An arginine stands on one of the helices of our target, offering a binder both a positive charge to pair with and a long side chain to lean against. The target is a bacterial four helix bundle protein, and we are going to follow a 63-residue minibinder as a script edits it. All the structures are models and all the binding outcomes are predictions drawn from them, so nothing here is measured.

Here is the target: MARARYDLEDRLIDFAVQVCLLIDRFPSTPIAKHVATQITRSGTSPFANYGEAQGAESRQDFVHKLRVCLKELRETQAWLKFVQRMNLCPDDVVAVREECNELVAIVVASVRTASGKCKMSNVQ

And here is the starting binder: MSEDKEEERKELLKIFKKSKEALKKNGKLSKEQKHKLYGAYNFLQWAGFPEAEDFADLLEKLQ

Here is the predicted structure of the unmutated complex.
Amino acid sequence: MARARYDLEDRLIDFAVQVCLLIDRFPSTPIAKHVATQITRSGTSPFANYGEAQGAESRQDFVHKLRVCLKELRETQAWLKFVQRMNLCPDDVVAVREECNELVAIVVASVRTASGKCKMSNVQ
Amino acid sequence: MSEDKEEERKELLKIFKKSKEALKKNGKLSKEQKHKLYGAYNFLQWAGFPEAEDFADLLEKLQ
């Protein structure tokens, strides 16, 4: 009962933690350090942008903040694919990629609902 | 804009009802149905409607 309620912000934070834990497994090479820097930024940005979306003052601002969250999730998605293809951390990347894919789908649905497109396609 | 929010709330409550009916009939929700619930929850939470808590409870049980 203490965790009966869904919280997307917490899920995005947990995802960011998962991404950061992958970095601990990267080798100490110049390319691995570059990737770690990029994915740290892009992987931690989604929860921050989602938090800003929940504080938005208008529906248009809410949609905009959700789109920024989505953009950062998609960048992270691409970096995770790169991590896997470079074999920087192959044994843990699949689960993180699967969660990233699910979060992308969730935020896509959120943008659709917030912009009103889901209902309008059914009525109009 | 608060008129806009209230009209959306009414439509999203229909999604909640349909989701509960689908669970009763099929025992689970499709990915599309779950994603619609997530979208509805996020909007209701942002807009400050108390029904967001009902959606969150359902989503938690579906994990």

That arginine is R59. At the start, the binder's first helix forms salt bridges to it through D4 and E8. The second helix lays F43 and W46 against it, and meets more of the target through H35, Y38, Y41, N42 and Q45. The third helix runs beside the target's N-terminal loop, from R3 to Y6. Every edit is to the binder, and each round builds on the running best and is compared with it.

## Round 1: D4N and E8K

Per the run, D4N with E8K appears to be neutral for predicted binding. These first-helix edits remove the salt bridges to target R59 and K119. The new lysine sits near the like charge of R59, though it also hydrogen-bonds to the target backbone at T113. Those salt bridges seem dispensable here, and we keep the starting design.

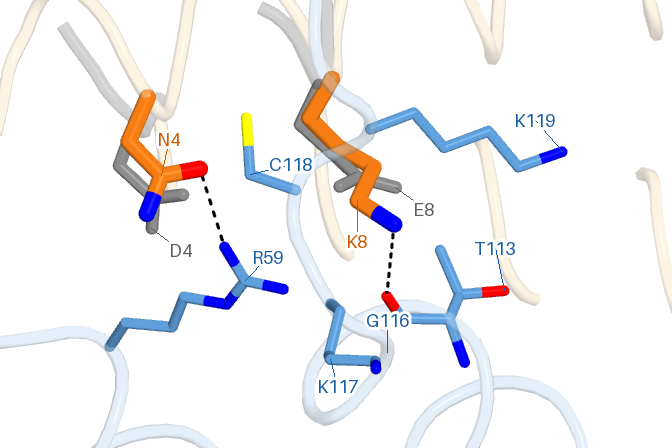
Here are E8K and D4N near target R59, T113 and K119, with old side chains gray, new ones orange and target residues blue. Throughout, dashed lines are the polar contacts of just the one model drawn; some don't hold up in repeat predictions, and the text doesn't count them.

## Round 2: K31H and F43W

For the K31H and F43W variant, the predicted strength of binding shrinks. Both sit in the second helix, where position 31 only grazes target E102 before and after. At 43, tryptophan keeps target A114 but trades R59 for T113. The larger ring may fit less well, though we cannot separate the edits, and neither is kept.

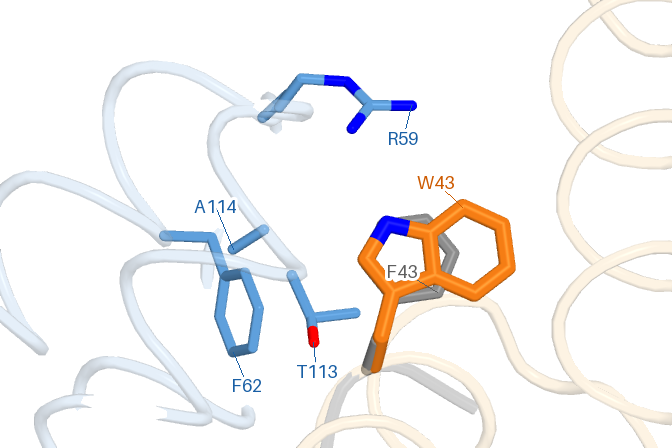
F43W is shown with target R59, F62, T113 and A114.

## Round 3: W46Q and E53P

The verdict on W46Q with E53P is greatly reduced predicted binding. W46 normally rests against target Q54, S58, R59 and F62 and hydrogen-bonds to the backbone of A56, while binder E53 pairs with target R5. The variant cannot be placed reliably, so we have no new contacts to read. Losing the broad ring could be responsible, as could putting proline in the third helix.

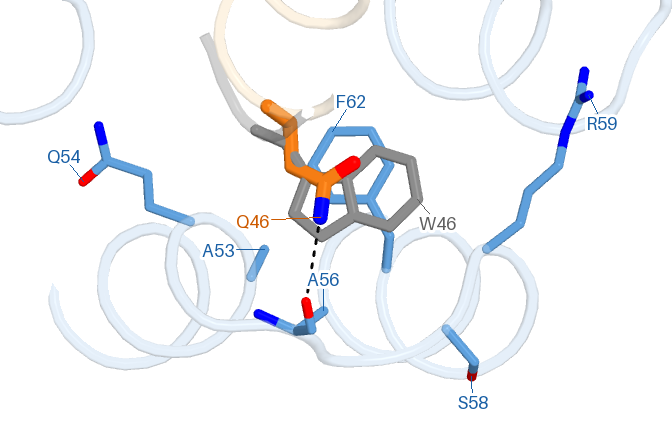
W46Q appears among target Q54, A56, R59 and F62.

## Round 4: W46A and A56E

W46A with A56E appears to compromise modelled binding severely. Alanine removes the entire ring at 46, and glutamate puts a charge where the binder's small A56 lay against target R5. Again, no trustworthy arrangement emerges. Suspicion falls on the lost tryptophan, though it has company both times.

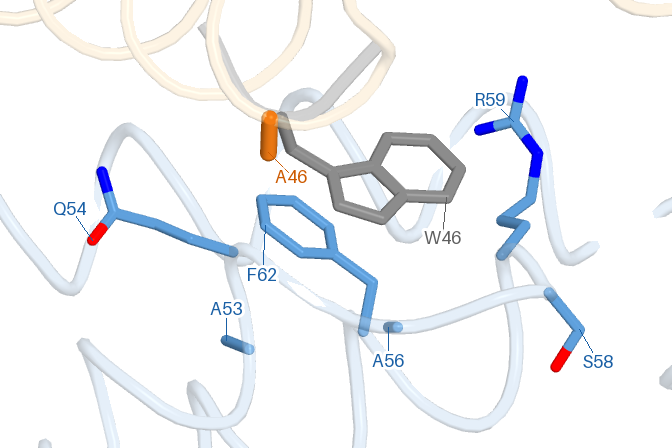
W46A is drawn beside target Q54, A56, R59 and F62.

## Round 5: Q45Y and L59W

With Q45Y and L59W, the expected strength of binding drops. Binder position 45 gives up its hydrogen bond to target Y50 and its contact with Q54, reaching instead for the backbone of A2 and A4. Position 59 still meets target Y6, while binder N42 stops nestling against target Y50. The new loop contacts apparently do not repay what is lost.

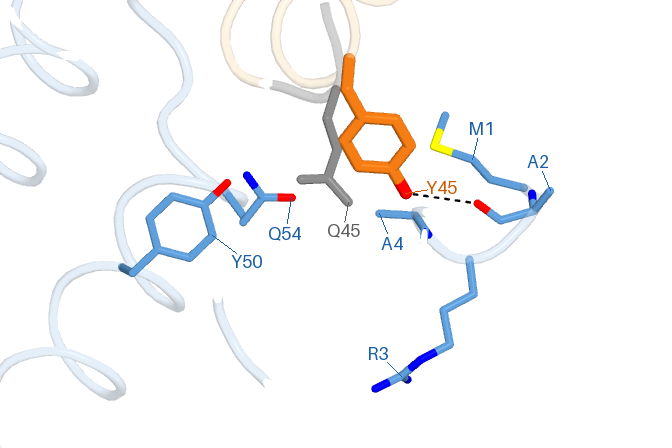
We see Q45Y with target A2, A4, Y50 and Q54.

## Round 6: F43M and W46L

The computed verdict on F43M with W46L is much weaker binding. The aromatic rings that met target R59 both become nonaromatic, hydrophobic side chains, and the binder's placement becomes uncertain. This suggests that greasiness alone is not enough at this patch, and that ring size or shape matters.

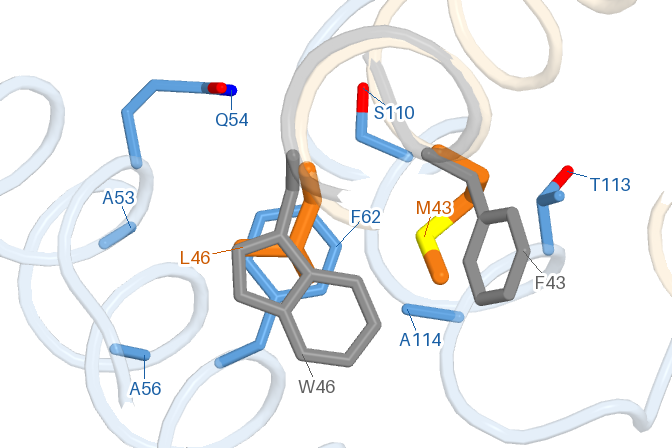
W46L and F43M are laid onto the earlier design's pose, with target Q54, F62, T113 and A114.

## Round 7: D4N and K36Y

D4N with K36Y appears to leave predicted binding about where it is. N4 again gives up the salt bridge to target R59. In the second helix, tyrosine at 36 reaches target C118, where lysine had no lasting partner, and binder I15 and Q33 pick up the target's C-terminal tail. Added contacts need not add up to a gain, and the starting design remains the running best.

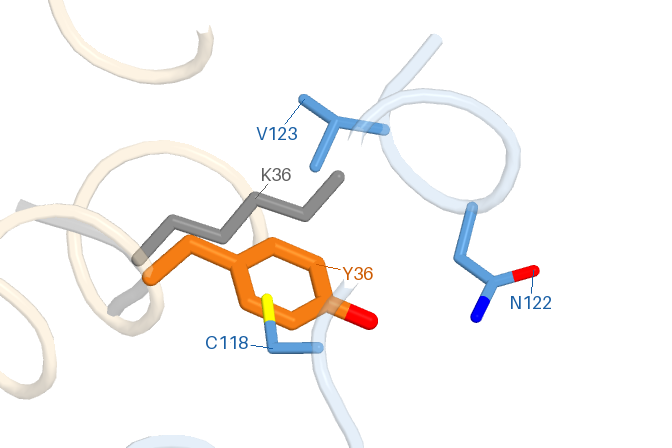
K36Y is shown with target C118, N122 and V123.

## Round 8: G39H and N42W

For the G39H and N42W variant, modelled binding falls sharply. Binder G39 lies close to target A109, S110 and T113, and binder N42 hydrogen-bonds to target Y50 and S110. Both replacements are much bulkier, and the model offers no dependable complex. Crowding where the helices approach each other is a plausible cause.

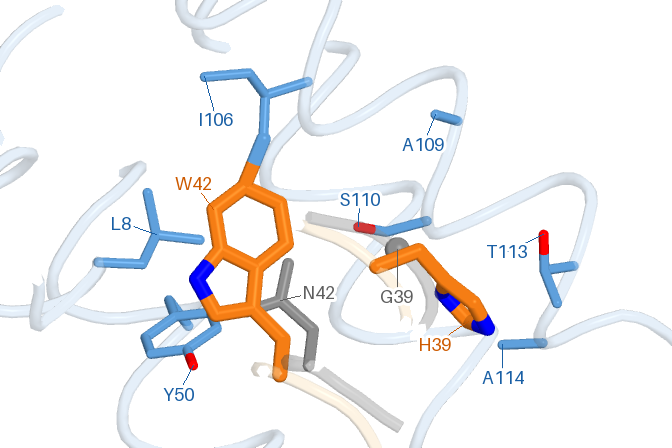
N42W and G39H appear with target Y50, A109, S110 and T113.

## Round 9: D4W and E60A

The verdict on D4W with E60A is a large loss of predicted binding. Tryptophan still leans on target R59 but cannot form a salt bridge. In the third helix, alanine loses the pairing with target R3 and touches R5 instead, and the backbone of binder W46 loses its hydrogen bond to target Q54. These changes do not clearly explain so large a drop.

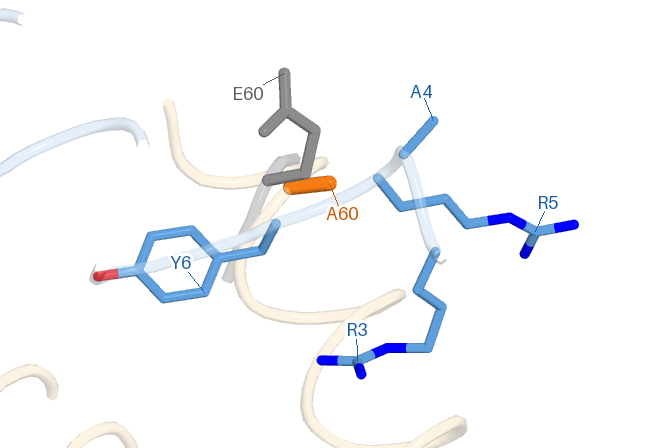
E60A is drawn beside target R3, A4, R5 and Y6.

## Round 10: W46Y and L59A

Per the run, W46Y with L59A appears to compromise predicted binding badly. Tyrosine still reaches target R59 and F62, but its hydrogen bonding shifts from the backbone of A56 to that of S58 and R59. Alanine at binder position 59 lets go of target Y6. Either the smaller ring or the lost leucine contact could be costly.

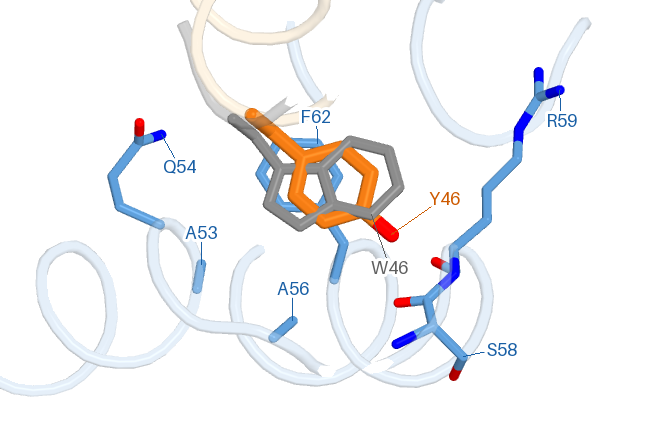
Here is W46Y among target A56, S58, R59 and F62.

## Round 11: N42V and E51D

For the N42V and E51D variant, the predicted strength of binding grows. Valine stays against target Y50 and S110 without asparagine's hydrogen bonds, and several binder contacts with target Q54 disappear too. Position 51, in the third helix, has no lasting target contact either way.

Why might that help? A buried polar group must shed its water, and its hydrogen bonds do not always repay the cost, so a compact hydrophobic side chain may suit this spot better. That is an inference, since the edits arrive together. Both go into the new running best.

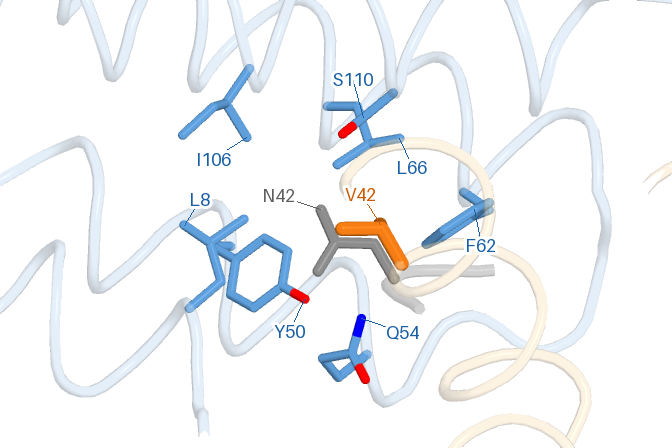
N42V is shown with target Y50, Q54, F62 and S110.

## Round 12: K5D and E8L

The verdict on K5D with E8L is improved binding in the model. In the first helix, position 5 goes from having no steady partner to forming a salt bridge with target R59, while positions 4 and 8 lose theirs. The new leucine brushes target R59, T113 and A114, and binder W46 now also presses against target A56. Perhaps the acid is better placed at 5, though the leucine may contribute. We carry both forward, alongside N42V and E51D.

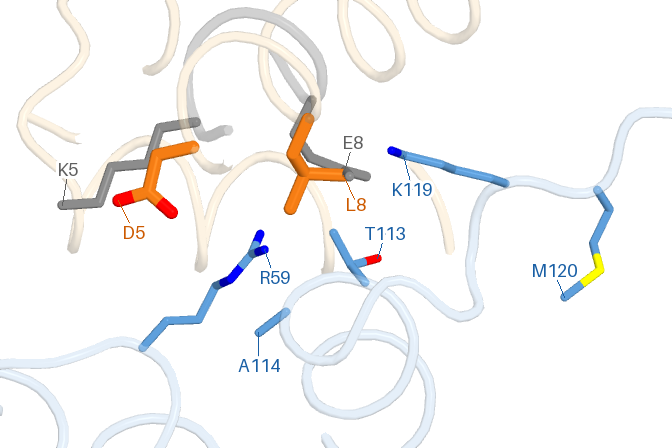
E8L and K5D appear near target R59, T113 and A114.

## Round 13: L8P and E53D

L8P with E53D appears to weaken computed binding greatly. Proline sits against target R59, which leucine only skimmed, and the shorter acid at 53 loses target R3. Binder V42 also parts from target F62, and binder Y38 from the target's own L8. Proline lacks the backbone hydrogen a helix relies on, so a disturbed first helix is one reasonable reading.

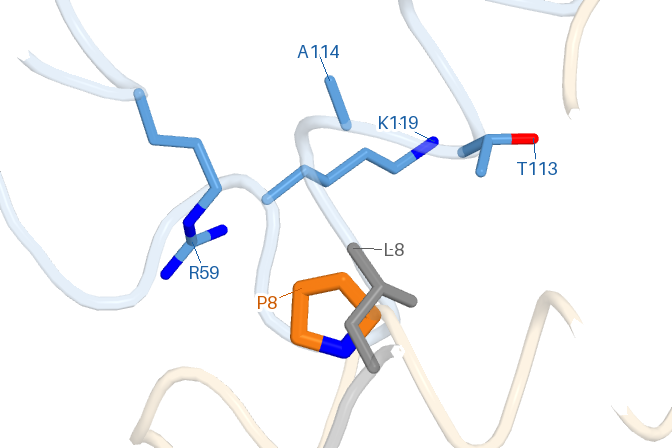
L8P is drawn with target R59, T113, A114 and K119.

## Round 14: H35Y and Y38A

With H35Y and Y38A, the expected strength of binding persists. Tyrosine at 35 keeps histidine's hydrogen bond to target E102 and adds contact with I106. Alanine at 38 retains target I106 but loses Y6 and L8. A gain at one helical turn may offset a loss at the next, or both positions may be tolerant. The running best stays as it is.

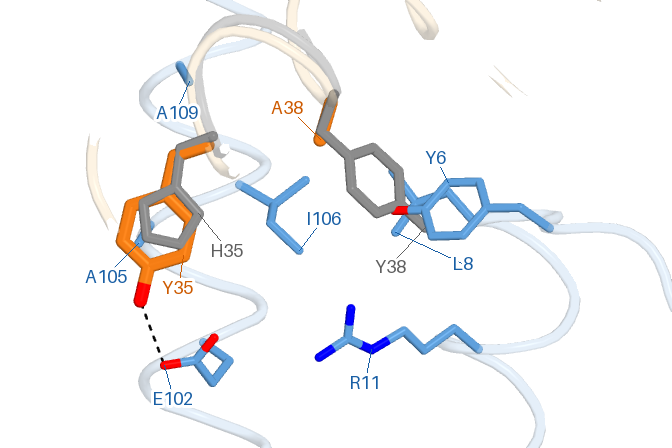
We see H35Y and Y38A with target Y6, L8, E102 and I106.

## Round 15: D5Y and Y41K

The verdict on D5Y with Y41K is essentially unchanged predicted binding. Tyrosine at 5 swaps the salt bridge with target R59 for packing and a hydrogen bond to its backbone. Lysine at 41 preserves the hydrogen bond to the backbone of target Y6, without the ring contact. There seems to be more than one way to engage the arginine, but neither edit is kept.

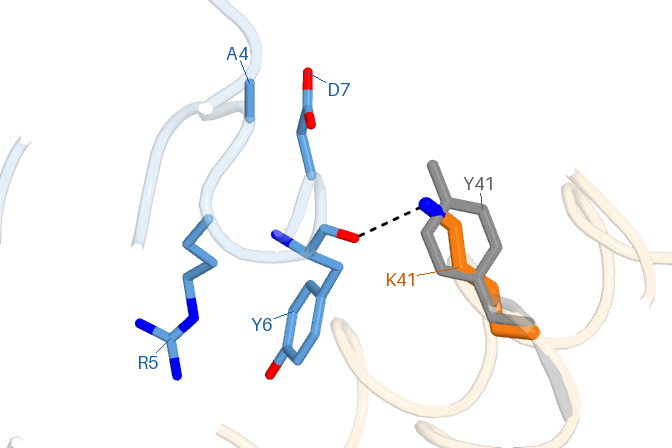
Y41K is shown beside target A4, R5, Y6 and D7.

## Round 16: I15K and E60G

Per the run, I15K with E60G appears neutral for modelled binding. Position 15, in the first helix, loses a faint touch on target C118. Binder E60 by now only skims target R5 and Y6, and glycine still grazes Y6. There is probably little to lose at either place, and the running best holds.

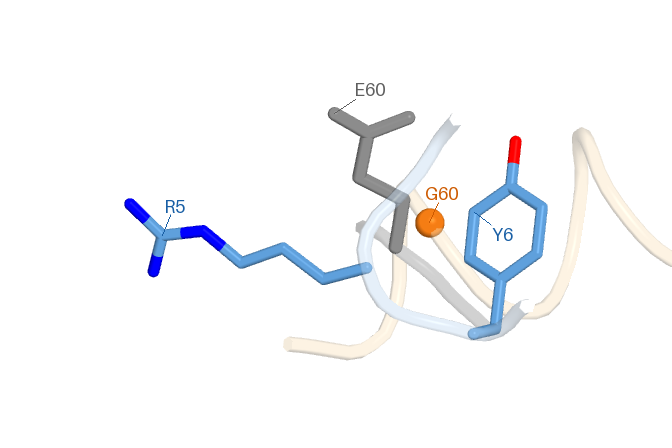
E60G appears next to target R5 and Y6.

## Round 17: H35K and E60P

For the H35K and E60P variant, predicted binding shrinks a great deal. Despite its complementary charge, lysine loses histidine's hold on target E102 and only brushes A105 and A109. Proline makes fuller contact with target R5 and Y6 than glutamate did, but may distort the end of the third helix. Either edit could account for the loss.

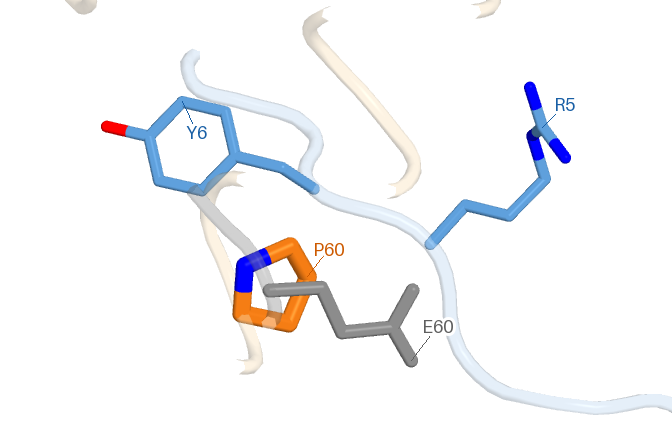
E60P is drawn with target R5 and Y6.

## Round 18: D5I and Y38L

The computed verdict on D5I with Y38L is reduced binding. Isoleucine at 5 leaves target R59 altogether, and binder F43 loses its packing there too. Leucine at 38 keeps target Y6 and I106 but drops L8. Since the earlier Y38A variant also lost that contact and held level, disengaging from the arginine looks the likelier cause, though it is not isolated.

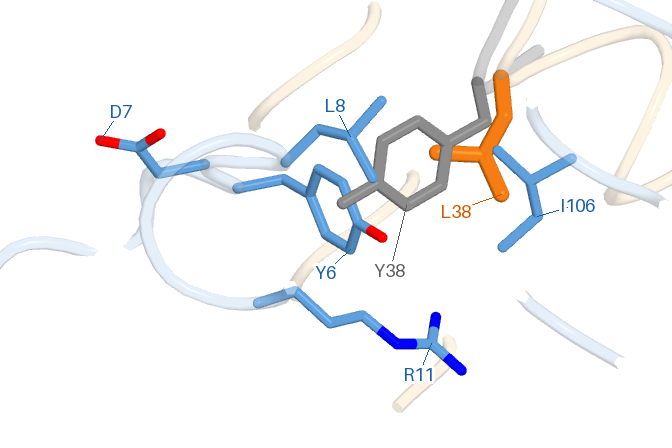
Here is Y38L with target Y6, L8 and I106.

## Round 19: W46A and E60K

W46A with E60K appears to compromise predicted binding severely. Alanine retains only target F62, losing the tryptophan's contacts with Q54, A56, S58 and R59. Lysine at 60 lies along target A4, R5 and Y6, while binder L59 comes away from Y6. The missing ring is the leading suspect, as every variant that replaces it fares far worse.

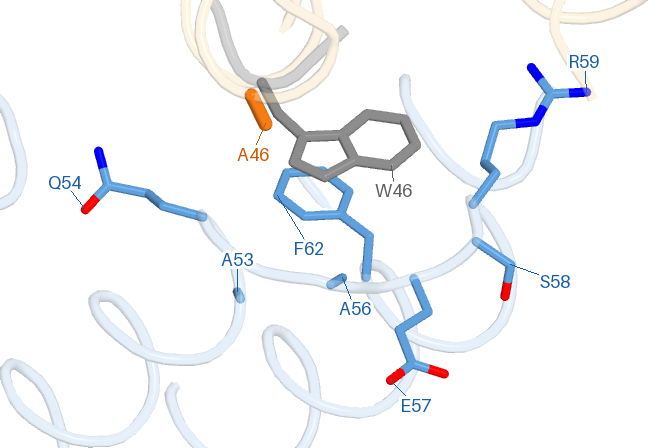
W46A is shown among target Q54, A56, S58, R59 and F62.

## What this target wants

The best design overall is the one from round 12, which carries K5D, E8L, N42V and E51D. It is predicted to bind better than the start, and its interface is modelled with confidence.

Here is its sequence: MSEDDEELRKELLKIFKKSKEALKKNGKLSKEQKHKLYGAYVFLQWAGFPDAEDFADLLEKLQ

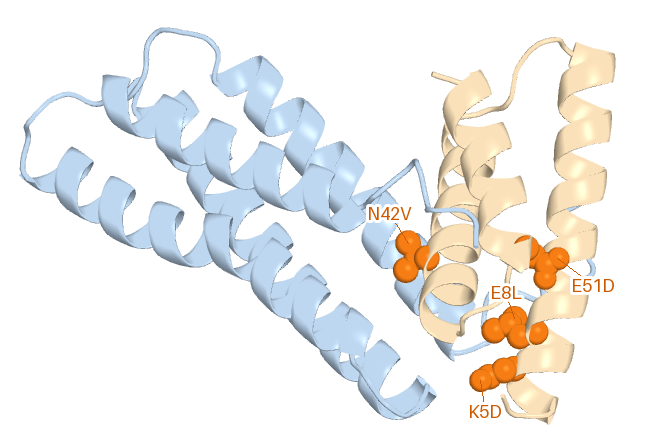
The whole final complex has the target in pale blue and the binder in pale orange, with side chains that differ from the start as orange spheres.

Every round changes two residues, so our advice on single positions is inferred. Above all, the predictions favor tryptophan at binder position 46, spread across target Q54, S58, R59 and F62 and hydrogen-bonded to the backbone of A56. Nearby on the binder, they favor phenylalanine at 43, a compact hydrophobic residue such as valine at 42 against target Y50, F62 and S110, and keeping position 39 small.

Around that core, they favor a side chain at binder position 5 that engages target R59, as aspartate or tyrosine does, with leucine at 8. At 35, histidine or tyrosine supplies a ring that hydrogen-bonds to target E102, and leucine at 59 covers target Y6. Binder positions 38 and 41 seem to allow some variation.

The predictions argue against replacing the binder's W46, adding bulk at 39 and 42 together, or putting proline in its helices. They also give little reason to collect salt bridges and hydrogen bonds for their own sake, since the favored design gives up several while keeping a close aromatic and hydrophobic fit along its second helix.